# Tuning an antibody Fv against a Lewinellaceae DUF3024 protein

The target, from a DUF3024 domain-containing protein: MDNIKEYLDQYVQSIRPPAEIRPNLDINYSIENHSVYINEVRPRDYGNLADYRSYPNVKFTYVKSRNIWKIYWMRADLKWHAYTPAKEVNTIEDAIKVYDADEYGCFKG

The starting antibody's heavy and light variable domains: VH: EVQLVQSGGGLVQPGRSLRLSCTASGFYFMFTKMSWVRQAPGKGLEWVGFIRNRALNLTTEYAASVKGRFTISRDDSKSIAYLQMNSLKTEDTAVYYCTRHKDFSFYWGQGTLVTVSS VL: DVVMTQSPLSLPVTPGEPASISCRSSQSLLNSYNANMLDWYLQKPGQSPQLLIYLASDRLSGVPDRFSGSGSGTDFTLKISRVEAEDVGVYYCMQSIETPLYTFGPGTKVDIK

A model of the two together, with the target as the first chain:
């Protein structure tokens, strides 16, 4: 658990778009209340580089009593829903593999 | 709205090449995996292959029936996915669809007919 | 390679009556997280395919509740409780257990008698 921030720093840096694209779309992560979020950072209105917003693509929630991570995705209703193809994984690295694969287009894009 | 507009089909002789294009709009193309699916006349659907986004190093996968002959590529600056089809065979005759998979749903282009015959 | 089969291949129906389509895979479609990686598509005449059911039993938003999916592992069923005229077309099951490789079943053509 103490190393997840270093892992997430390395991972997120590896998936950031090229520097010339970042004014219109970038990627970061945040940690809040036992949950890790991977976020798109982009202008609220396309091309308006004065008003940036962070839009979470995925939520990984750590459950300490079971030592597992739950995976959630954001649907059009703007609520978090369990990611049914892989609701729970054992490690943050496994959660990242699920996010990377994005087999059903639920997290990215 | 999400749109996938296809072009580049037609009639070609066996052994020749053809490139299909799929122009995307209404979503952030550069972060999306793009796929190709084909349907031979009167037959079922067959997945052809896909190309991942730049964050996953633009990696590709292909069905065994086309591997080595077909190449999928993309131009993120123009939001275009390509299917390069080389060494075409008569069994490659099909309607070719580009697709985007989002939220368990596929978004399909209008389809492009490729006919391979003498 | 995962081989998908469907039964029947042709299914004439009377509007208002139930319909049932079977799909079988050559190997289990349960992934390591106990999700059934099996989807159902409908291709209406002259249209691109559209998703009806994903993960064996989950209905896509907007799909009528007369459509239901069931099954696990290697055997799956799509049911239409009361067929309507708009339900004609070819129904395909598709496996995604060996992603990125998708495999479609041969299709079941549903027609009005």
């Amino acid at each position: 658990m103490d190393n997840i921030k270093e892992y997430l720093d390395q991972y997120v840096q590896s998936i950031r778009p090229p520097a010339e694209i970042r004014p219109n779309l970038d990627i970061n992560y945040s940690i809040e209340n036992h949950s890790v979020y991977i976020n798109e950072v982009r202008p609220r209105d396309y091309g308006n580089l004065a008003d940036y917003r962070s839009y979470p693509n995925v939520k990984f929630t750590y459950v300490k009593s079971r030592n597992i991570w739950k995976i959630y995705w954001m649907r059009a209703d703007l609520k978090w829903h369990a990611y049914t193809p892989a609701k729970e994984v054992n490690t943050i690295e496994d959660a990242i593999k699920v996010y990377d694969a994005d087999e059903y287009g639920c997290f990215k894009g | 709205e999400v749109q996938l507009v296809q072009s580049g089909g037609g009639l070609v002789q066996p052994g020749r090449s053809l490139r299909l294009s799929c122009t995307a709009s209404g979503f952030y193309f550069m972060f999306t995996k793009m796929s190709w699916v084909r349907q031979a006349p009167g037959k079922g659907l067959e997945w052809v292959g896909f190309i991942r986004n730049r964050a996953l190093n633009l990696t590709t996968e292909y069905a065994a029936s086309v591997k080595g002959r077909f190449t999928i590529s993309r131009d993120d600056s123009k939001s275009i996915a390509y299917l390069q089809m080389n060494s075409l065979k008569t069994e490659d005759t099909a309607v070719y669809y580009c697709t985007r998979h989002k939220d368990f749903s596929f978004y399909w282009g209008q389809g492009t007919l490729v006919t391979v015959s003498s | 390679d995962v081989v998908m089969t469907q039964s029947p291949l042709s299914l004439p129906v009377t509007p208002g009556e139930p319909a049932s389509i079977s799909c079988r895979s050559s190997q289990s479609l349960l992934n390591s997280y106990n999700a059934n990686m099996l989807d159902w598509y409908l291709q209406k005449p002259g249209q691109s395919p559209q998703l009806l059911i994903y993960l064996a039993s989950d209905r896509l938003s907007g799909v009528p509740d007369r459509f239901s999916g069931s099954g696990s592992g290697t055997d799956f069923t799509l049911k239409i409780s009361r067929v309507e005229a708009e339900d004609v077309g070819v129904y395909y099951c598709m496996q995604s257990i060996e992603t990125p490789l998708y495999t479609f079943g041969p299709g079941t053509k549903v027609d009005i008698k």

Numbering runs sequentially along each chain. Antibody residues are marked heavy or light; all others belong to the target.

At the start, the third heavy-chain binding loop, CDR-H3, lies against Trp73 and the stretch from Tyr104 to Cys106. CDR-H1 meets a nonpolar patch including Pro17, Ile21 and Leu25, while the light chain covers the Pro85 loop and reaches Glu103 and Tyr104.

All structures and outcomes here are computational predictions, presumably reasonable but not measured. Each candidate is built from and compared with the best design so far, called the parent.

## Candidate 1

In this model, heavy p.Lys33Ile, heavy p.Arg54Lys and light p.Tyr33Leu together appear to leave the antibody far worse at binding. In the parent, heavy Lys33 forms a salt bridge with Glu103, heavy Arg54 rests against Pro18, and light Tyr33 covers Ala86 and Val89. Isoleucine cannot make that salt bridge, but the candidate has no reliable pose, and no single change can be blamed.

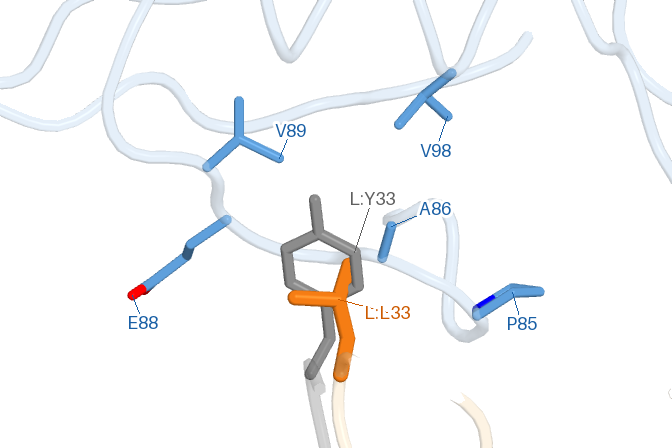
Light p.Tyr33Leu, with the old side chain gray, the new one orange, and target residues including Ala86 and Val89 blue. In every panel, a dashed line is a polar contact in that particular model; the text counts only contacts that most of the models share.

## Candidate 2

Carrying light p.Tyr33Phe, the modelled complex appears about as stable as the parent's. Without its hydroxyl, the ring still meets Ala86 but loses Val89, suggesting that neither the hydroxyl nor that contact contributes much. The parent stays.

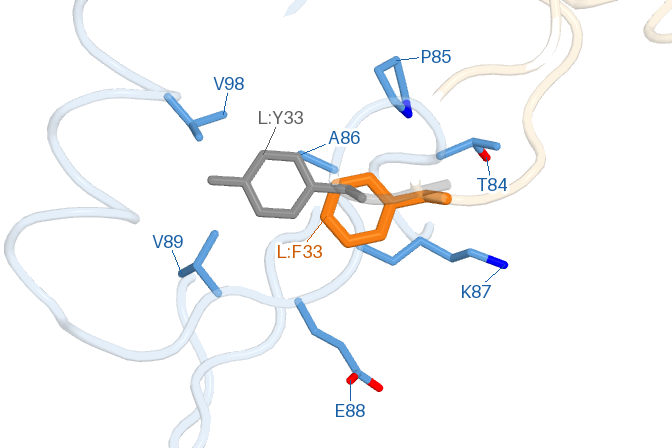
Light p.Tyr33Phe beside Pro85, Ala86 and Val89.

## Candidate 3

Light p.Tyr33Phe, light p.Met37Leu and light p.Leu55Met: a worse predicted binder. The model cannot place this candidate reliably. Since the phenylalanine is tolerated alone, suspicion falls on replacing light Met37, which touches Tyr104, or light Leu55, which touches Thr84 and Pro85. Both replacements remain nonpolar, so shape may matter.

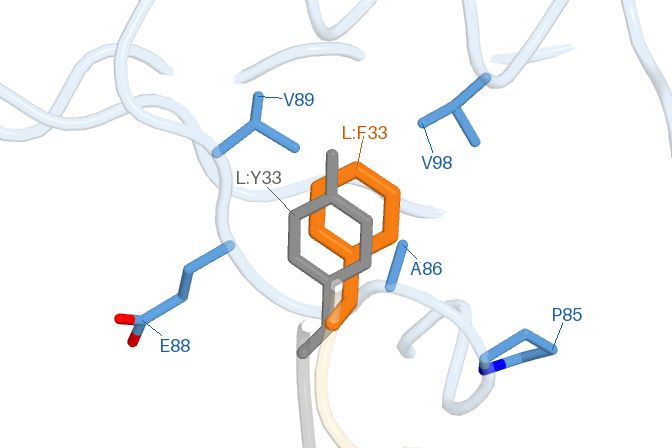
Light p.Tyr33Phe, one of this candidate's changes, near Ala86 and Val89.

## Candidate 4

With heavy p.Asp103Leu, computed binding comes out weaker than the parent's. Heavy Asp103 lies against Trp73 while its backbone hydrogen-bonds to the backbones of Tyr104 and Gly105. Leucine has the same backbone groups, so aspartate's side chain may help hold the loop in shape, although there is no dependable new pose to check.

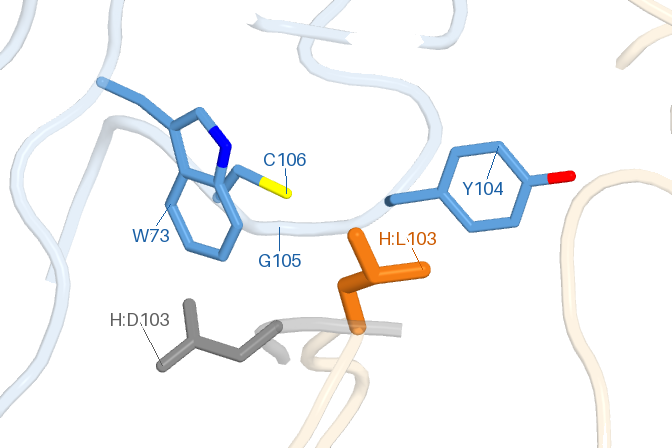
Heavy p.Asp103Leu with Trp73, Tyr104 and Gly105.

## Candidate 5

When you put heavy p.Asp103Leu, heavy p.Phe104His and light p.Thr99Asn into the antibody, predicted affinity falls. The parent's heavy Phe104 nestles among Trp73, Pro85, Tyr104 and Cys106, and light Thr99 hydrogen-bonds to Glu103. The new contacts are uncertain. Because the leucine is unfavorable alone, this says little about the other changes.

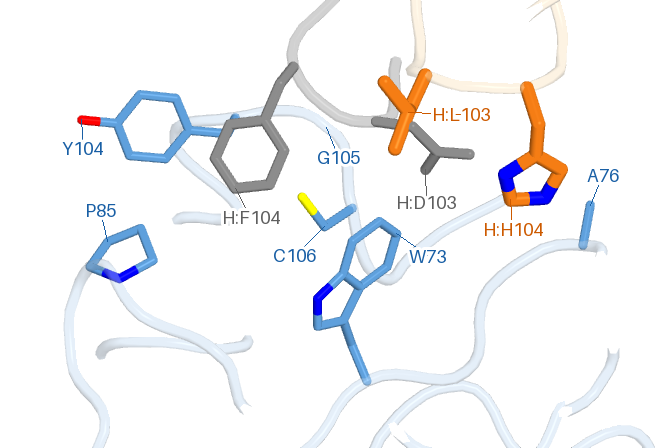
Heavy p.Asp103Leu and heavy p.Phe104His among Trp73, Pro85 and Tyr104.

## Candidate 6

In this model, heavy p.Phe104Ile appears to leave the antibody worse at binding. No trustworthy pose emerges. Isoleucine is hydrophobic too, so the surface around Trp73, Pro85 and Tyr104 probably prefers a broad, flat ring to a shorter, branched side chain.

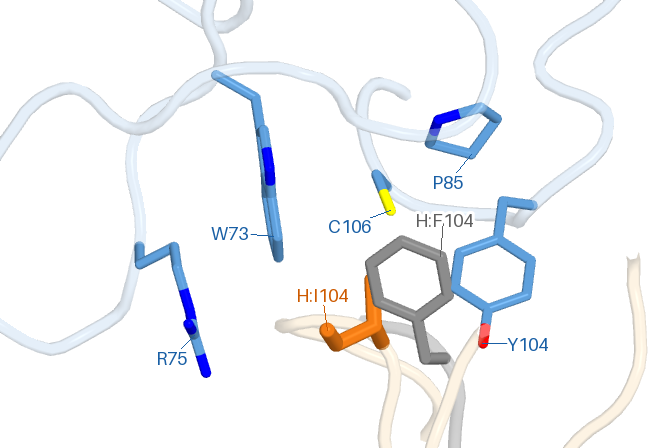
Heavy p.Phe104Ile with Trp73, Pro85, Tyr104 and Cys106.

## Candidate 7

Carrying light p.Tyr102Phe, the predicted complex appears about as stable as the parent's. This CDR-L3 tyrosine only grazes Glu103, and phenylalanine makes no consistent contact, so there seems little to lose. Heavy Lys33 gains a hydrogen bond to the Asp102 backbone without evident benefit. The change is not kept.

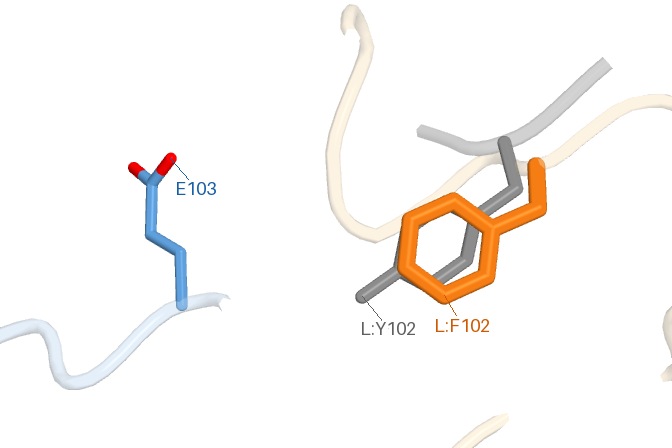
Light p.Tyr102Phe near Glu103.

## Candidate 8

Heavy p.Met30Leu: essentially no change in predicted binding. In CDR-H1, methionine leans on Ile21, whereas leucine merely brushes Pro17. Neither seems to gain much from this patch, and the starting design remains the parent.

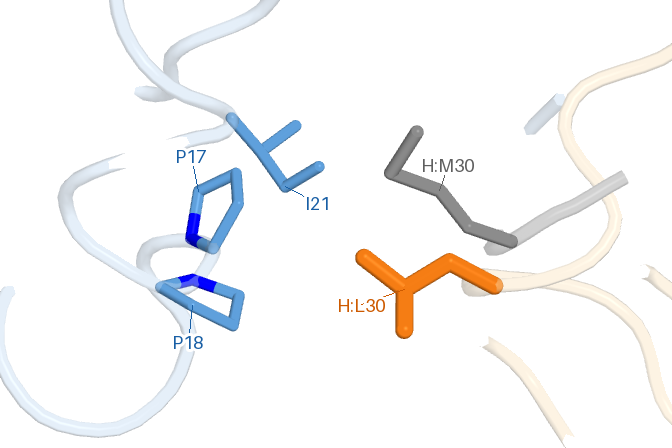
Heavy p.Met30Leu beside Pro17, Pro18 and Ile21.

## Candidate 9

With heavy p.Asp103Met, heavy p.Phe104His and light p.Leu55Ser, modelled binding comes out weaker than the parent's. The original residues collectively contact Trp73, Tyr104 and the Pro85 loop. More polar histidine and serine may suit that surface poorly, but the pose is unresolved and the changes cannot be separated.

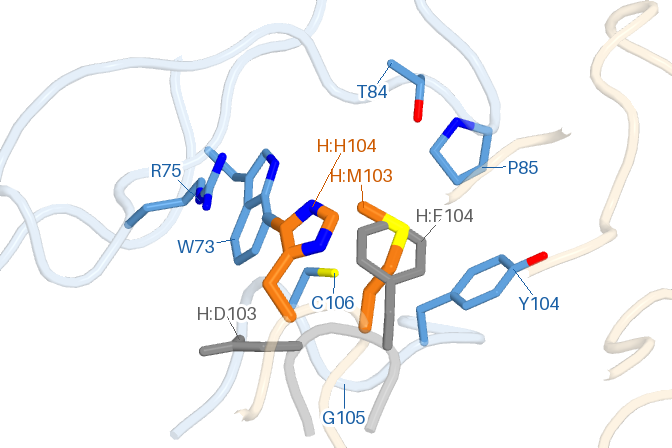
Heavy p.Asp103Met and heavy p.Phe104His with Trp73, Pro85 and Tyr104.

## Candidate 10

When you put heavy p.Met30Phe into the antibody, predicted affinity rises. The ring keeps methionine's contact with Ile21 and adds Pro17 and Pro18, while neighboring heavy Phe31 picks up Glu40. Aromatic faces often sit well against proline rings, which may explain why phenylalanine helps where leucine does not. This candidate becomes the parent.

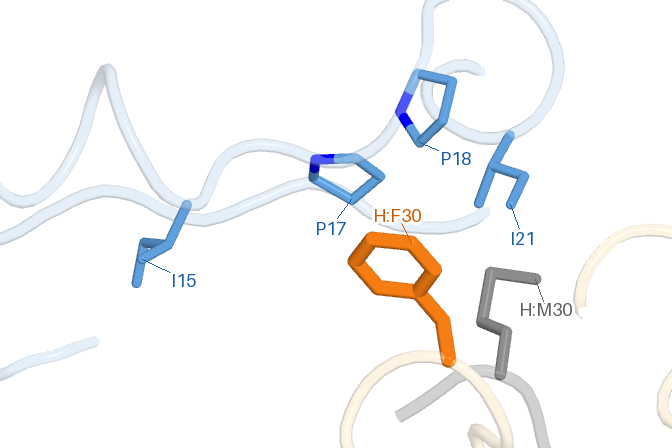
Heavy p.Met30Phe beside Pro17, Pro18 and Ile21.

## Candidate 11

In this model, light p.Asn31Ile appears to leave the antibody far worse at binding. The CDR-L1 asparagine hydrogen-bonds to the Pro85 backbone; isoleucine touches Pro85 but cannot supply that bond. Light Leu55 also loses Thr84 and Pro85, and heavy His101 loses its hydrogen bond to the Glu103 backbone. The asparagine may therefore help align the wider interface, and it stays.

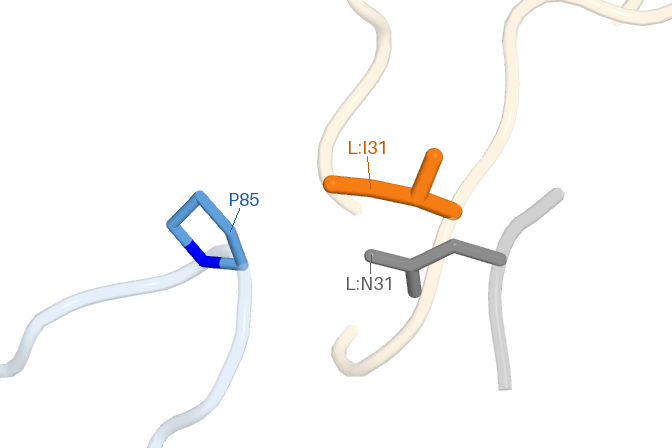
Light p.Asn31Ile next to Pro85.

## Candidate 12

Carrying heavy p.Tyr28Gly, heavy p.Ala55Val and light p.Ser96Thr, the modelled complex appears far more stable than the parent's. Heavy Tyr28 contacts Leu25, Arg42 and Gly109, whereas glycine only skims Leu25 and Gly109. Heavy Val55 meets Ile15, as alanine does. Light Thr96 stays against Tyr104 without serine's backbone hydrogen bond, and light Thr99 loses its packing against Glu103.

These contacts do not explain the gain. Glycine might relax its loop, or valine fill space better, but no change is isolated. All three pass into the new parent.

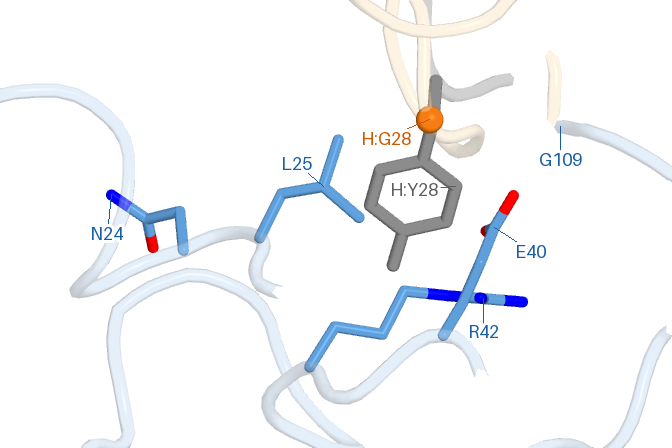
Heavy p.Tyr28Gly with Leu25, Arg42 and Gly109.

## Candidate 13

Heavy p.Phe30Met: a far worse predicted binder. The restored methionine touches Leu25 instead of Pro17, Pro18 and Ile21, and heavy Phe31 also loses Pro17. A hydrogen bond gained between light Thr99 and Glu103 does not compensate. The reversal supports the value of the ring, which is retained.

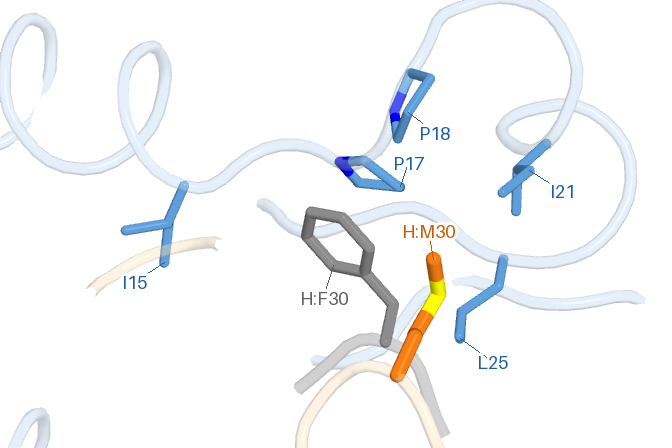
Heavy p.Phe30Met among Pro17, Pro18, Ile21 and Leu25.

## Candidate 14

With heavy p.Phe31Arg, computed binding comes out much weaker than the parent's. Phenylalanine lies against Pro17, Leu25, Ile27 and Lys108. Arginine instead forms a salt bridge with Glu40 but presses close to the similarly charged Arg42. Heavy Phe30 trades Pro17, Pro18 and Ile21 for Leu25. Repulsion and lost packing probably outweigh the bridge, and the parent stays.

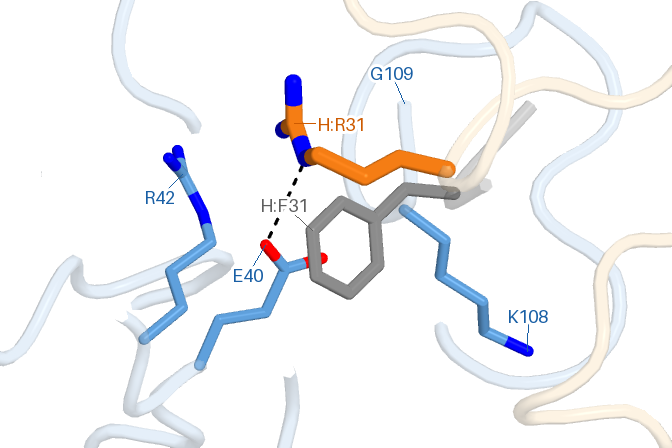
Heavy p.Phe31Arg near Glu40 and Arg42, with the parent laid onto the new pose.

## Candidate 15

When you put heavy p.His101Pro into the antibody, predicted affinity rises. Proline gives up histidine's hydrogen bond to the Glu103 backbone but remains against Tyr104 and Gly105. Its ring restricts backbone motion and may hold CDR-H3 in a binding shape, something the contacts alone cannot show. This candidate becomes the parent.

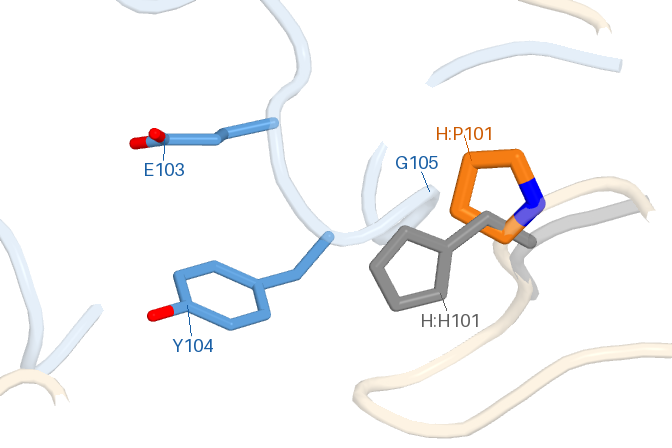
Heavy p.His101Pro beside Glu103, Tyr104 and Gly105.

## Candidate 16

In this model, heavy p.Gly28Trp, heavy p.Leu56Trp and light p.Tyr54Ser appear to leave the antibody worse at binding. Heavy Trp28 exchanges glycine's backbone hydrogen bond to Tyr46 for packing along Arg44 to Tyr46. Heavy Trp56 leaves Asp100 for Ile15, Ile27, Lys108 and Gly109. In the framework, light Ser54 hydrogen-bonds to Arg75, which tyrosine hardly reaches.

However, the pose shifts: heavy Phe30 loses Pro17 and Pro18, and heavy Phe31 loses Pro17. The added bulk may displace them, though no change is tested alone. The parent stays.

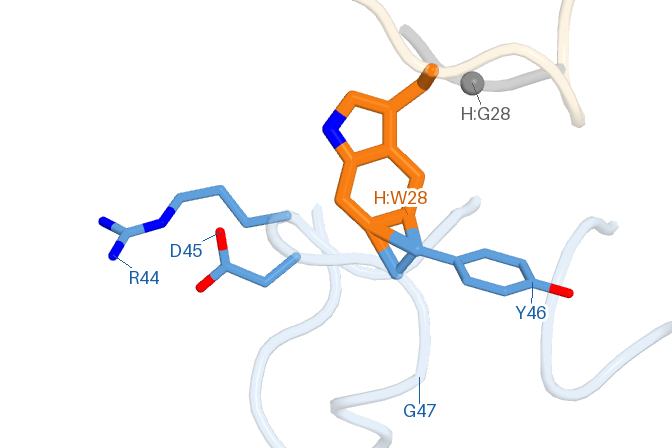
Heavy p.Gly28Trp near Arg44, Asp45 and Tyr46, with the parent laid onto the new pose.

## The final design and what this target wants

Candidate 15 is the best overall, with far stronger predicted binding than the start. It carries heavy p.Tyr28Gly, p.Met30Phe, p.Ala55Val and p.His101Pro, plus light p.Ser96Thr.

Its sequence: VH: EVQLVQSGGGLVQPGRSLRLSCTASGFGFFFTKMSWVRQAPGKGLEWVGFIRNRVLNLTTEYAASVKGRFTISRDDSKSIAYLQMNSLKTEDTAVYYCTRPKDFSFYWGQGTLVTVSS VL: DVVMTQSPLSLPVTPGEPASISCRSSQSLLNSYNANMLDWYLQKPGQSPQLLIYLASDRLSGVPDRFSGSGSGTDFTLKISRVEAEDVGVYYCMQTIETPLYTFGPGTKVDIK

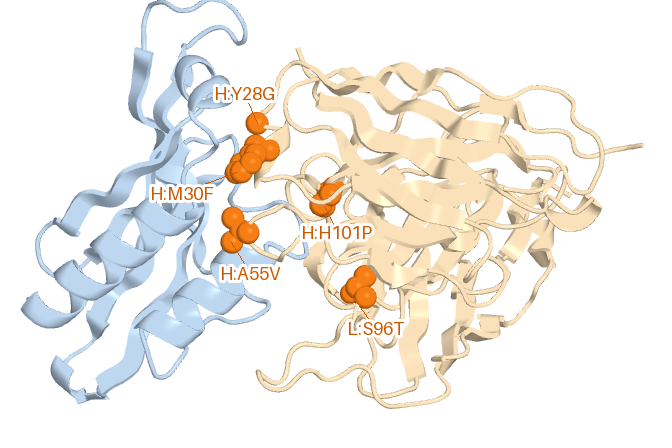
The final complex, with the target pale blue, the antibody pale orange, and side chains that differ from the start as orange spheres.

The predictions favor aromatic rings on the nonpolar patches: heavy Phe30 and heavy Phe31 around Pro17, and heavy Phe104 among Trp73, Pro85 and Tyr104. In CDR-H3 they also favor heavy Pro101 and heavy Asp103, with backbone pairing to Tyr104 and Gly105 preserved. Light Asn31 supplies a seemingly important hydrogen bond to the Pro85 backbone. Heavy Gly28, heavy Val55 and light Thr96 are supported only as a set.

The predictions discourage replacing those rings, bringing positive charge beside Arg42, or swapping heavy Asp103 or light Asn31 for branched nonpolar residues. Even changes that add contacts look unfavorable when they draw CDR-H1 away from Pro17 and Pro18.